The starting design was a 74-residue minibinder of three helices, for which modelling found no settled position on its target, the regulatory protein GemA from Enterobacterales.

Target sequence: MTCPQLIRLIHIAKTQLTLDDETYRAALLAATGKSSCRGMSHAELKAAYAAFVERGFKRRFKRDHQRVKPPLNGQPRVAEIGKIRAIWITMHQQQFLTEGSETALNQFVQRQTAKTNGGAGVAEVGWLDASLASQVMESLKQWHIRMMLDAMIQRGQRLPERRGYDAECEAYSREVGL

Starting sequence: SAYDRLFEKFNPRGQSEELEEQLEEVERLAEKVEATGSPEAQAELDAAWDRQERSQRESSKSMKAFRKALLALQ

A model of the two together, with the target as the first chain:
């Protein structure tokens, strides 16, 4: 990769990782001793790029979003469970979550349902009833909306005039390509 | 709406587009410096970096104010 190509990838990484300018400059400084790509050698640019890859920067490829795997015995009993899994995978692919595993999703679900089962919550997303699944789905949508809005604001992108999860997803996808 | 007025005041998309244009110019001039080794091309690259760094600092301040104002609406 040439120096101009590395400069471009480093700025794409700042955007993908939703770093504010202060955090971005601190990361460059830690990796290279410089707080800007200005004046960096090829070796310094490679070190900065590698630091962002280590922080979770991934170059995007033309691959579909990872789809929620359907249950082995057919469709889920509760339709919202499939939507919860799809939202979780999307948030991870958009880099809003550091961990996109089913285990991490189950921990989120257990926290969100902590007042059920005598305070233990529901241990696995697949065990949610329709009422709890709807509540968890709405909580997850609201969290995802906040993350997309915050990222779009940080990048100076246009927010949708219409509010709501679908409108925000469409606006975010248009600006980021996911 | 209150959102519309904040977007008109801060113009965050326009700021982002300007920064992207300035980075594209830096990339183009960096290619020219690599291709020519010209002191004139280096001076152009330095000037492009000066503009980009100034705009980035101004945008960072503006975007902090924008986020604060947006939170006040909630």
């Amino acid at each position: 990769m040439t120096c101009p190509q590395l400069i471009r990838l480093i700025h794409i990484a700042k955007t993908q990782l939703t770093l504010d300018d202060e955090t971005y400059r601190a990361a460059l400084l830690a990796a290279t001793g410089k707080s800007s790509c200005r004046g960096m050698s090829h070796a310094e640019l490679k070190a900065a790029y590698a630091a962002f890859v280590e922080r979770g920067f991934k170059r995007r490829f033309k691959r579909d979003h990872q789809r929620v795997k359907p249950p082995l015995n057919g469709q889920p009993r509760v339709a919202e469970i499939g939507k919860i899994r799809a939202i979780w995978i999307t948030m991870h692919q958009q880099q809003f979550l550091t961990e996109g595993s089913e285990t991490a999703l189950n921990q989120f679900v257990q926290r969100q349902t902590a007042k059920t089962n005598g305070g233990a919550g529901v241990a696995e997303v697949g065990w949610l009833d329709a009422s709890l699944a709807s509540q968890v789905m709405e909580s997850l949508k609201q969290w995802h909306i906040r993350m997309m809005l915050d990222a779009m604001i940080q990048r100076g992108q246009r927010l949708p005039e219409r509010r709501g999860y679908d409108a925000e997803c469409e606006a975010y996808s248009r600006e980021v390509g996911l | 709406s209150a959102y519309d007025r904040l977007f008109e005041k801060f113009n965050p998309r326009g700021q982002s587009e300007e920064l992207e244009e300035q980075l594209e110019e830096v990339e183009r001039l960096a290619e020219k410096v690599e291709a020519t080794g010209s002191p004139e091309a280096q001076a152009e690259l330095d000037a492009a970096w000066d503009r980009q760094e100034r705009s980035q600092r101004e945008s960072s301040k503006s975007m902090k104010a924008f986020r604060k104002a947006l939170l006040a609406l909630q």

All structures and binding effects described here came from computation, not experiment. Each round mutated the parent sequence, meaning the best design so far, and was judged against it.

## Round 1: E24D

The mutation E24D, in helix 2, gave a design expected to be a weaker binder. It kept the negative charge on a side chain one carbon shorter. Neither design had a reliable pose, so contacts could not explain the difference, and E24 was retained.

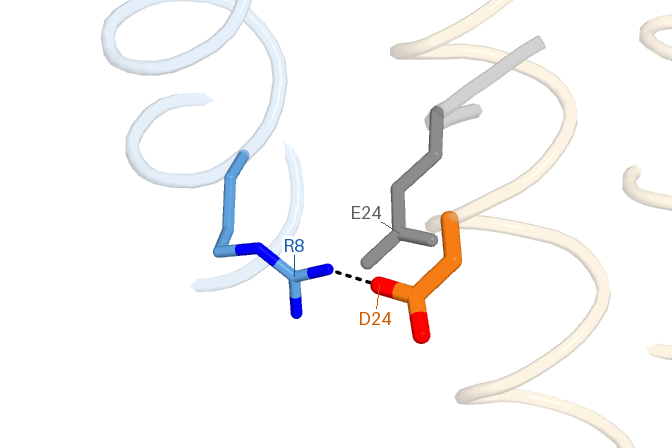
E24D near target R8, with the old side chain in gray, the new one in orange and target residues in blue. The close-ups each come from a single predicted structure, whose polar contacts are dashed; the text goes by what most predictions agree on, which may be fewer bonds.

## Round 2: E31A

With E31A, also in helix 2, a stronger binder was expected. The design now took a definite position, with A31 just grazing target P4. Replacing a long, charged side chain with a methyl group may have let the helix approach this nonpolar ring. The variant became the parent sequence.

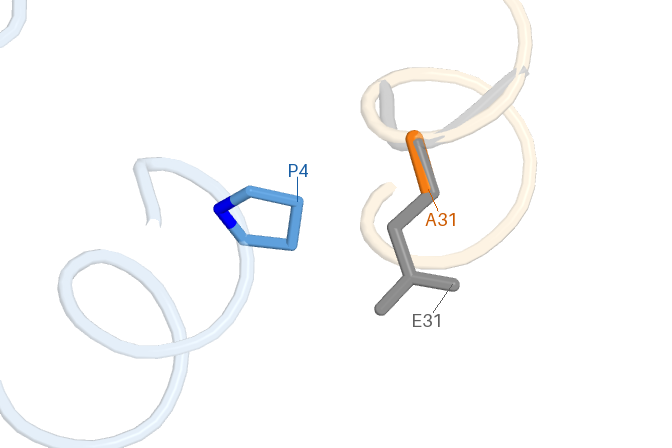
E31A beside target P4, with the old binder overlaid on the new pose.

## Round 3: F7Y/E27V/A30Q

The F7Y/E27V/A30Q variant was expected to be a far stronger binder. In helix 2, E27 had rested against target R8, whereas V27 lay against target P4, I7 and R8. Valine suits such a patch, formed by two nonpolar residues and the hydrocarbon stem of an arginine. A30 had only brushed target P4, while the longer Q30 packed against both P4 and I7. In helix 1, neither F7 nor Y7 made a lasting contact.

The contacts pointed to helix 2, but the pose also changed and no mutation could be credited alone. All three were carried forward.

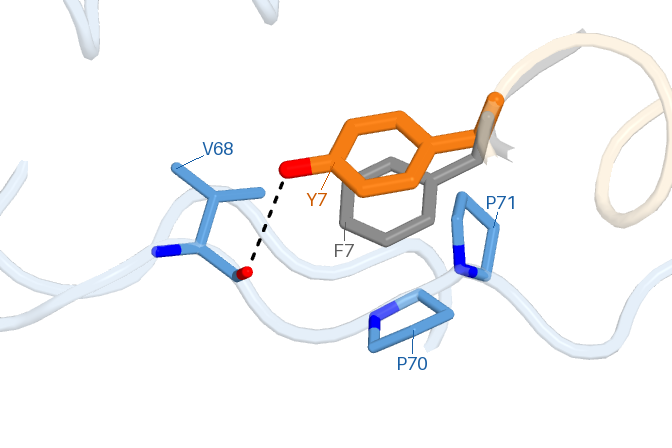
F7Y with target V68, P70 and P71, overlaid in the new pose.

## Round 4: L23F

L23F made the design a much weaker binder in the prediction. L23, in helix 2, had leaned on target H11, and F23 reached target I7 and R8 as well. However, the binder shifted: its E20 gained a hydrogen bond to target H11, but V27 left target I7 and Q56 lost its hydrogen bond to target K14. The bulky ring probably made room for itself at the expense of other contacts. Leucine stayed.

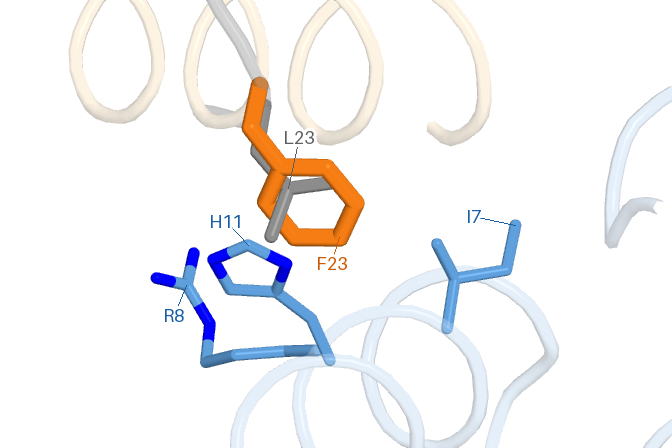
L23F with target I7, R8 and H11, overlaid in the new pose.

## Round 5: E17D/A31I/F66S

A far weaker binder was expected from E17D/A31I/F66S, which was set aside. In a changed pose, the shorter D17 lacked the salt bridge that E17 had made from helix 2 to target R67. I31 still met target P4, as alanine had, while S66 in helix 3 lost the faint contact of F66 with target I89. The lost charge pair or the added bulk at binder position 31 could have mattered, but their effects were not separated.

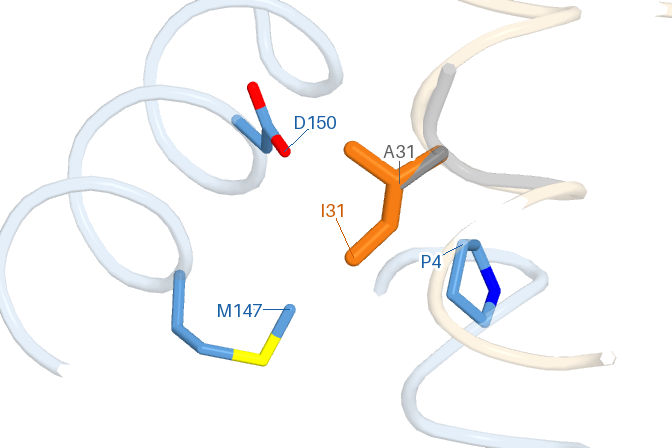
A31I with target P4, M147 and D150, overlaid in the new pose.

## Round 6: S1V/Q30M/R67K

Together, S1V/Q30M/R67K produced what was expected to be a much weaker binder. The pose changed, and V1 lost the light contacts of S1 with the target loop from P71 to G74. M30 kept target I7 but released P4. In helix 3, the binder's R67 had hydrogen-bonded to target Q93; K67 instead paired with target D150 and lay against I153. No single cause could be assigned, and the parent sequence stood.

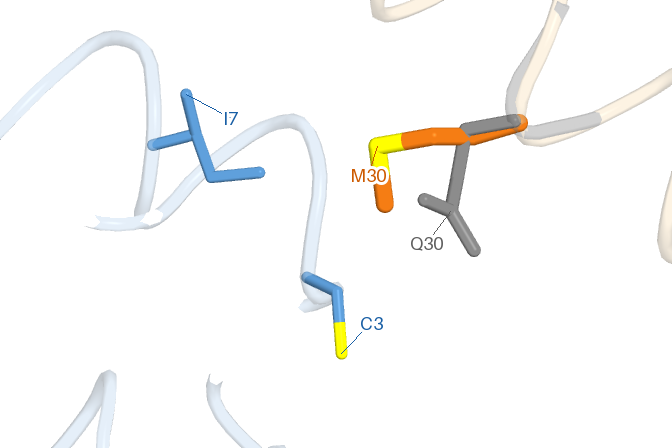
Q30M with target C3 and I7, overlaid in the new pose.

## Round 7: S60G

The helix 3 mutation S60G was expected to yield a weaker binder and was dropped. S60 had only skimmed target D21, and G60 made no stable contact. So small a loss hardly explained the different pose that followed, but glycine's flexibility may have loosened the helix.

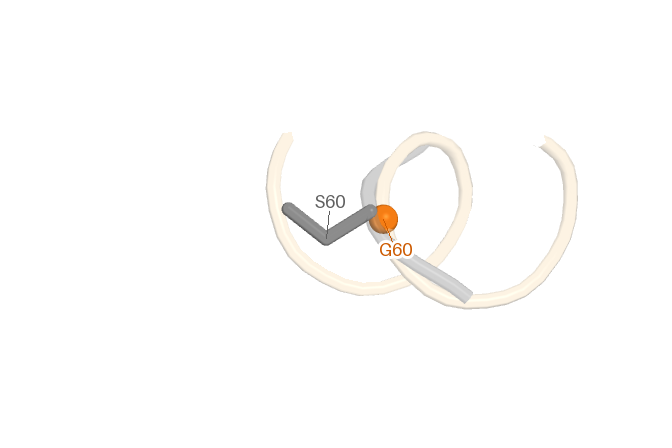
S60G overlaid in the new pose, with no target residue near enough to draw.

## Round 8: R13K

R13K left the expected binding about the same. The arginine, in helix 2, had grazed target V68, while the lysine had no steady partner in a shifted pose. The charge was preserved, and the marginal contact apparently mattered little. The parent sequence kept R13.

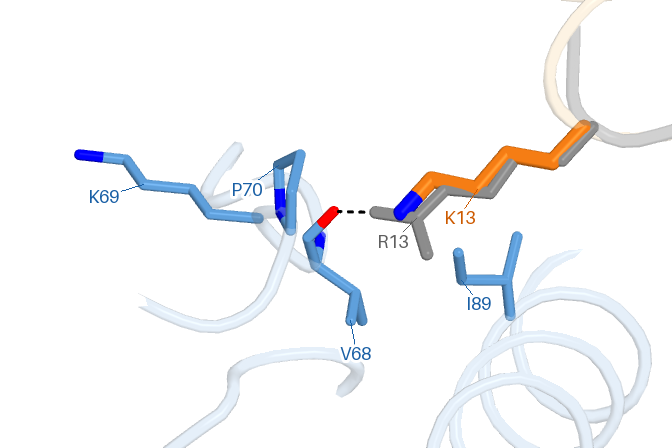
R13K with target V68, K69, P70 and I89, overlaid in the new pose.

## Round 9: Q30M

On its own, Q30M was expected to make a far weaker binder. Methionine again held target I7 without P4, and the binder shifted. Along helix 2, V27 lost target I7, A31 lost target P4 and E34 lost target C3. New packing of binder L23 against target I7 and R8, and a salt bridge from binder D46 to target R38, did not compensate.

Although methionine is similar in size and more hydrophobic, glutamine seemed better at keeping this stretch of helix seated. Q30 was retained.

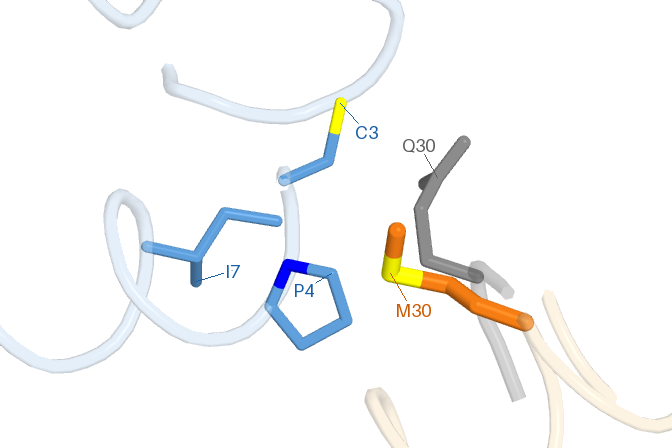
Q30M beside target C3, P4 and I7.

## Round 10: Y3N/L23T/W49D

The prediction for Y3N/L23T/W49D was a much weaker binder, and it was discarded. Each helix gave up a packing residue: Y3 had met target R85, L23 target H11, and W49 target C37 and R38. With smaller, more polar replacements, the design could no longer be placed reliably. The combined loss of nonpolar surface was a likely cause.

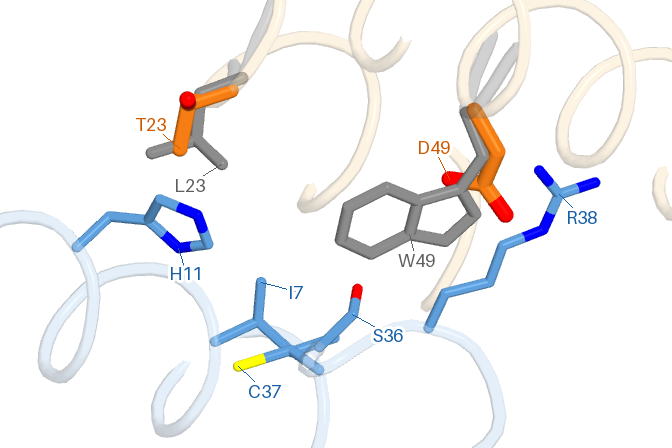
W49D and L23T with target I7, H11, S36, C37 and R38, overlaid on the earlier pose.

## Round 11: D50T/R67N/L70F

Changing helix 3 by D50T/R67N/L70F gave a design expected to be a weaker binder. In a new pose, the salt bridge from D50 to target R38 became a hydrogen bond from neutral T50. Binder N67 lost the arginine's bond to target Q93 and only brushed target I89. L70 had sat against target A86, whereas F70 scarcely reached target T90. Any of these losses could have contributed, and none of the mutations was kept.

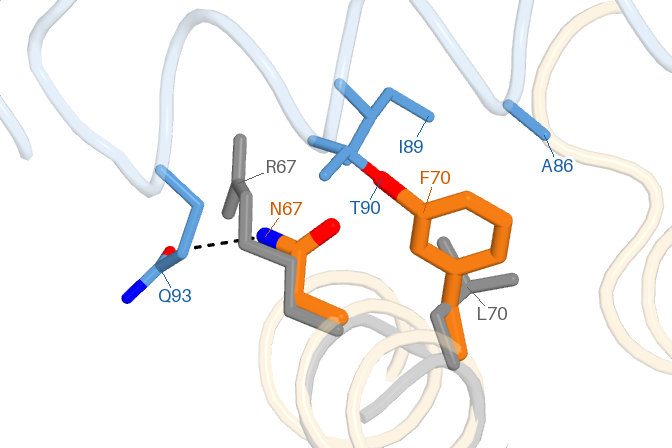
L70F and R67N with target A86, I89, T90 and Q93, overlaid in the new pose.

## Round 12: D4M

D4M, in helix 1, was expected to bind about as well as the parent sequence. D4 had rested on target P71, while M4 met target E161 in a different pose. The new arrangement offered no clear advantage and was not adopted.

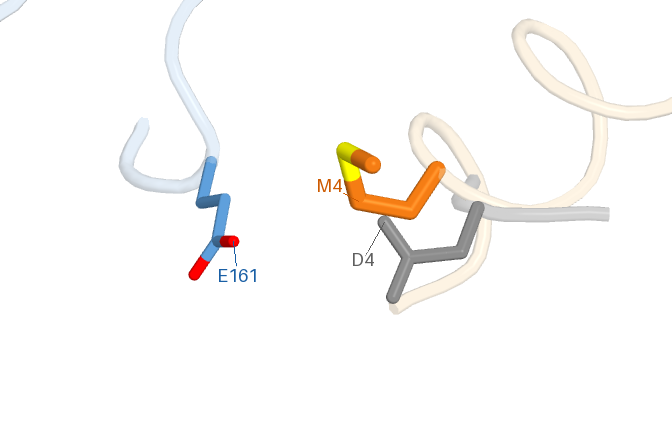
D4M beside target E161, overlaid in the new pose.

## Round 13: A2F/Y3W/E17Q

A2F/Y3W/E17Q was predicted to be a weaker binder, so the parent sequence remained. Binder position 2 stayed clear of the target. The pose changed, with W3 against target L159 and E161 where Y3 had met R85, and neutral Q17 lost the salt bridge to target R67. As in round 5, that loss accompanied a setback without being isolated as its cause.

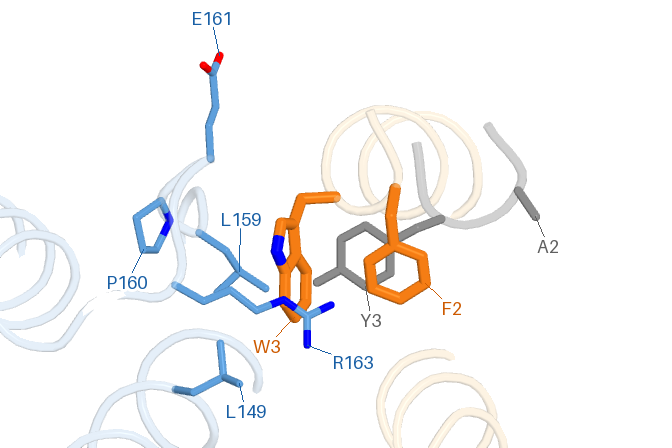
Y3W and A2F with target L149, L159, P160, E161 and R163, overlaid in the new pose.

## Round 14: V27K/E34I/Q56W

With V27K/E34I/Q56W, a far weaker binder was expected, and the variant was rejected. V27 had covered target P4, I7 and R8, E34 had met target C3 and P4, and Q56 had bonded to target K14 while resting on D21. No dependable pose remained. A lysine beside positive target R8, or a bulky tryptophan in a polar site, could each have been disruptive.

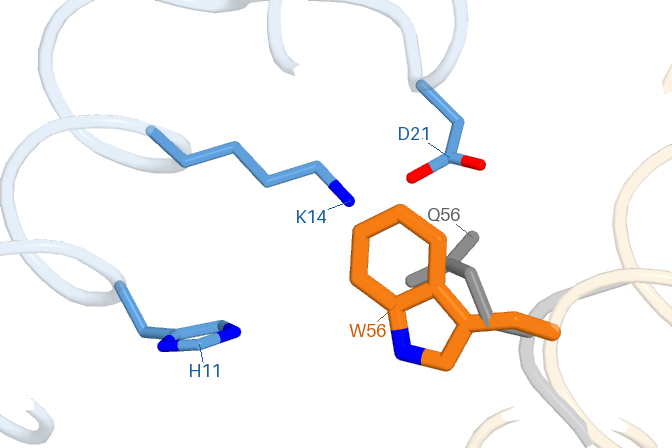
Q56W with target H11, K14 and D21, overlaid on the earlier pose.

## Round 15: Y7D

Y7D was expected to make the binder neither clearly stronger nor weaker. Y7 had no lasting target contact, whereas D7 formed a salt bridge with target R158 in a different pose. Exposed charge pairs compete with water and often add little, which may have applied here. Y7 stayed.

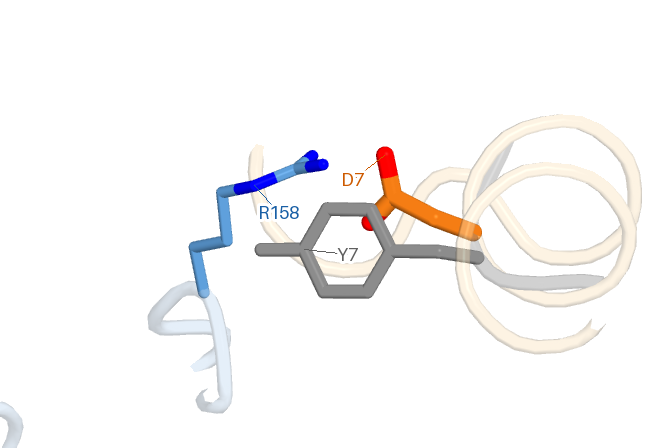
Y7D beside target R158, overlaid in the new pose.

## Round 16: Y7L/E24D/Q30K

The combination Y7L/E24D/Q30K was expected to be a weaker binder and was not kept. L7 lightly touched target G82 and A86, and D24 preserved the salt bridge of E24 with target R8. K30, however, gave up target P4 and I7 for a glancing contact with C3.

As the binder shifted, V27 lost target I7 and R8, and A31 lost target P4. In helix 3, E53 gained a hydrogen bond to target S36, and Q56 bonded to target H11 and packed against K14. The loosening of helix 2 resembled round 9, suggesting a role for Q30K without proving it.

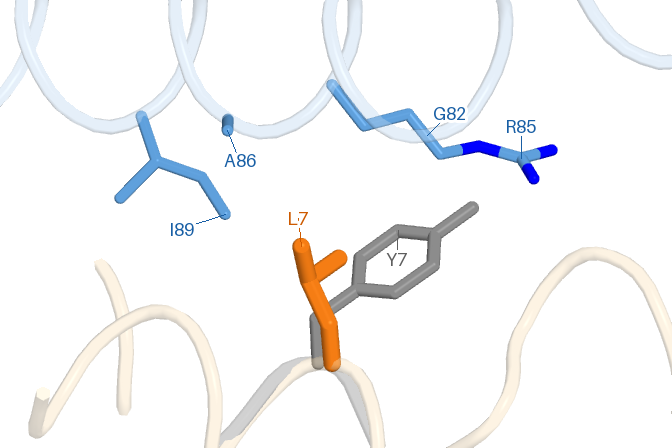
Y7L with target G82, R85, A86 and I89, overlaid in the new pose.

## Round 17: L23H/Q30V/W49M

L23H/Q30V/W49M gave a design expected to be a much weaker binder. All three positions changed partners in a different pose. Binder residue 23 moved from target H11 to A13 and Q16, residue 30 from target P4 and I7 to M1, L9 and Y49, and residue 49 from target C37 and R38 to R8, L9 and I12. The new contacts apparently could not replace the original fit, and the parent sequence was retained.

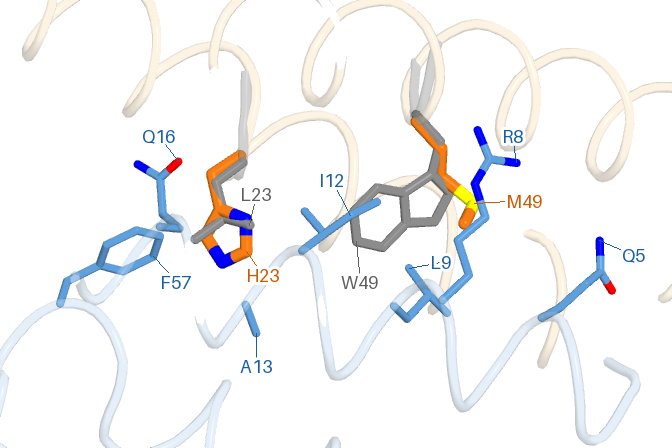
W49M and L23H with target residues including R8, L9, I12, A13 and Q16, overlaid in the new pose.

## The final design

The best design was that of round 3, carrying F7Y/E27V/A30Q/E31A. It had a confidently modelled interface and was expected to be a far stronger binder than the start.

Final sequence: SAYDRLYEKFNPRGQSEELEEQLEEVVRLQAKVEATGSPEAQAELDAAWDRQERSQRESSKSMKAFRKALLALQ

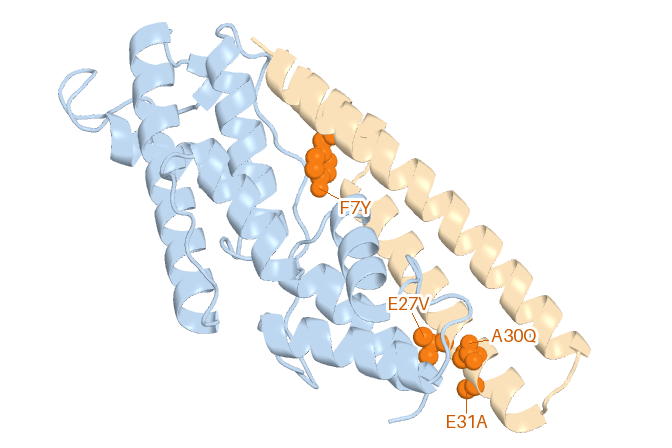
The final complex, with the target in pale blue, the binder in pale orange and the side chains changed from the start as orange spheres.

The predictions favored a binder whose helix 2 lay closely along target C3, P4, I7, R8 and H11. That face used leucine at position 23, compact valine at 27, glutamine at 30 and small alanine at 31, with E34 packing beyond them. Single mutations supported L23 over phenylalanine, E24 over aspartate, Q30 over methionine and A31 over glutamate; the case for V27 rested on contacts and combined mutations.

Around this patch, the modelled interface matched opposite charges: binder E17 with target R67, E24 with target R8, D50 and E53 with target R38, and K64 with target E22. Aromatic Y3 and W49 lay against target R85 and R38, respectively, and binder L70 and L71 against target A86. The binder's long, polar Q56 and R67 hydrogen-bonded to target K14 and Q93. Most of these roles were not tested individually.

Binder positions 4, 7 and 13 tolerated the single substitutions tried. The predictions disfavored glycine at position 60, replacing several packing residues with small polar ones, and mutations that gained contacts elsewhere while drawing helix 2 away from target P4 and I7.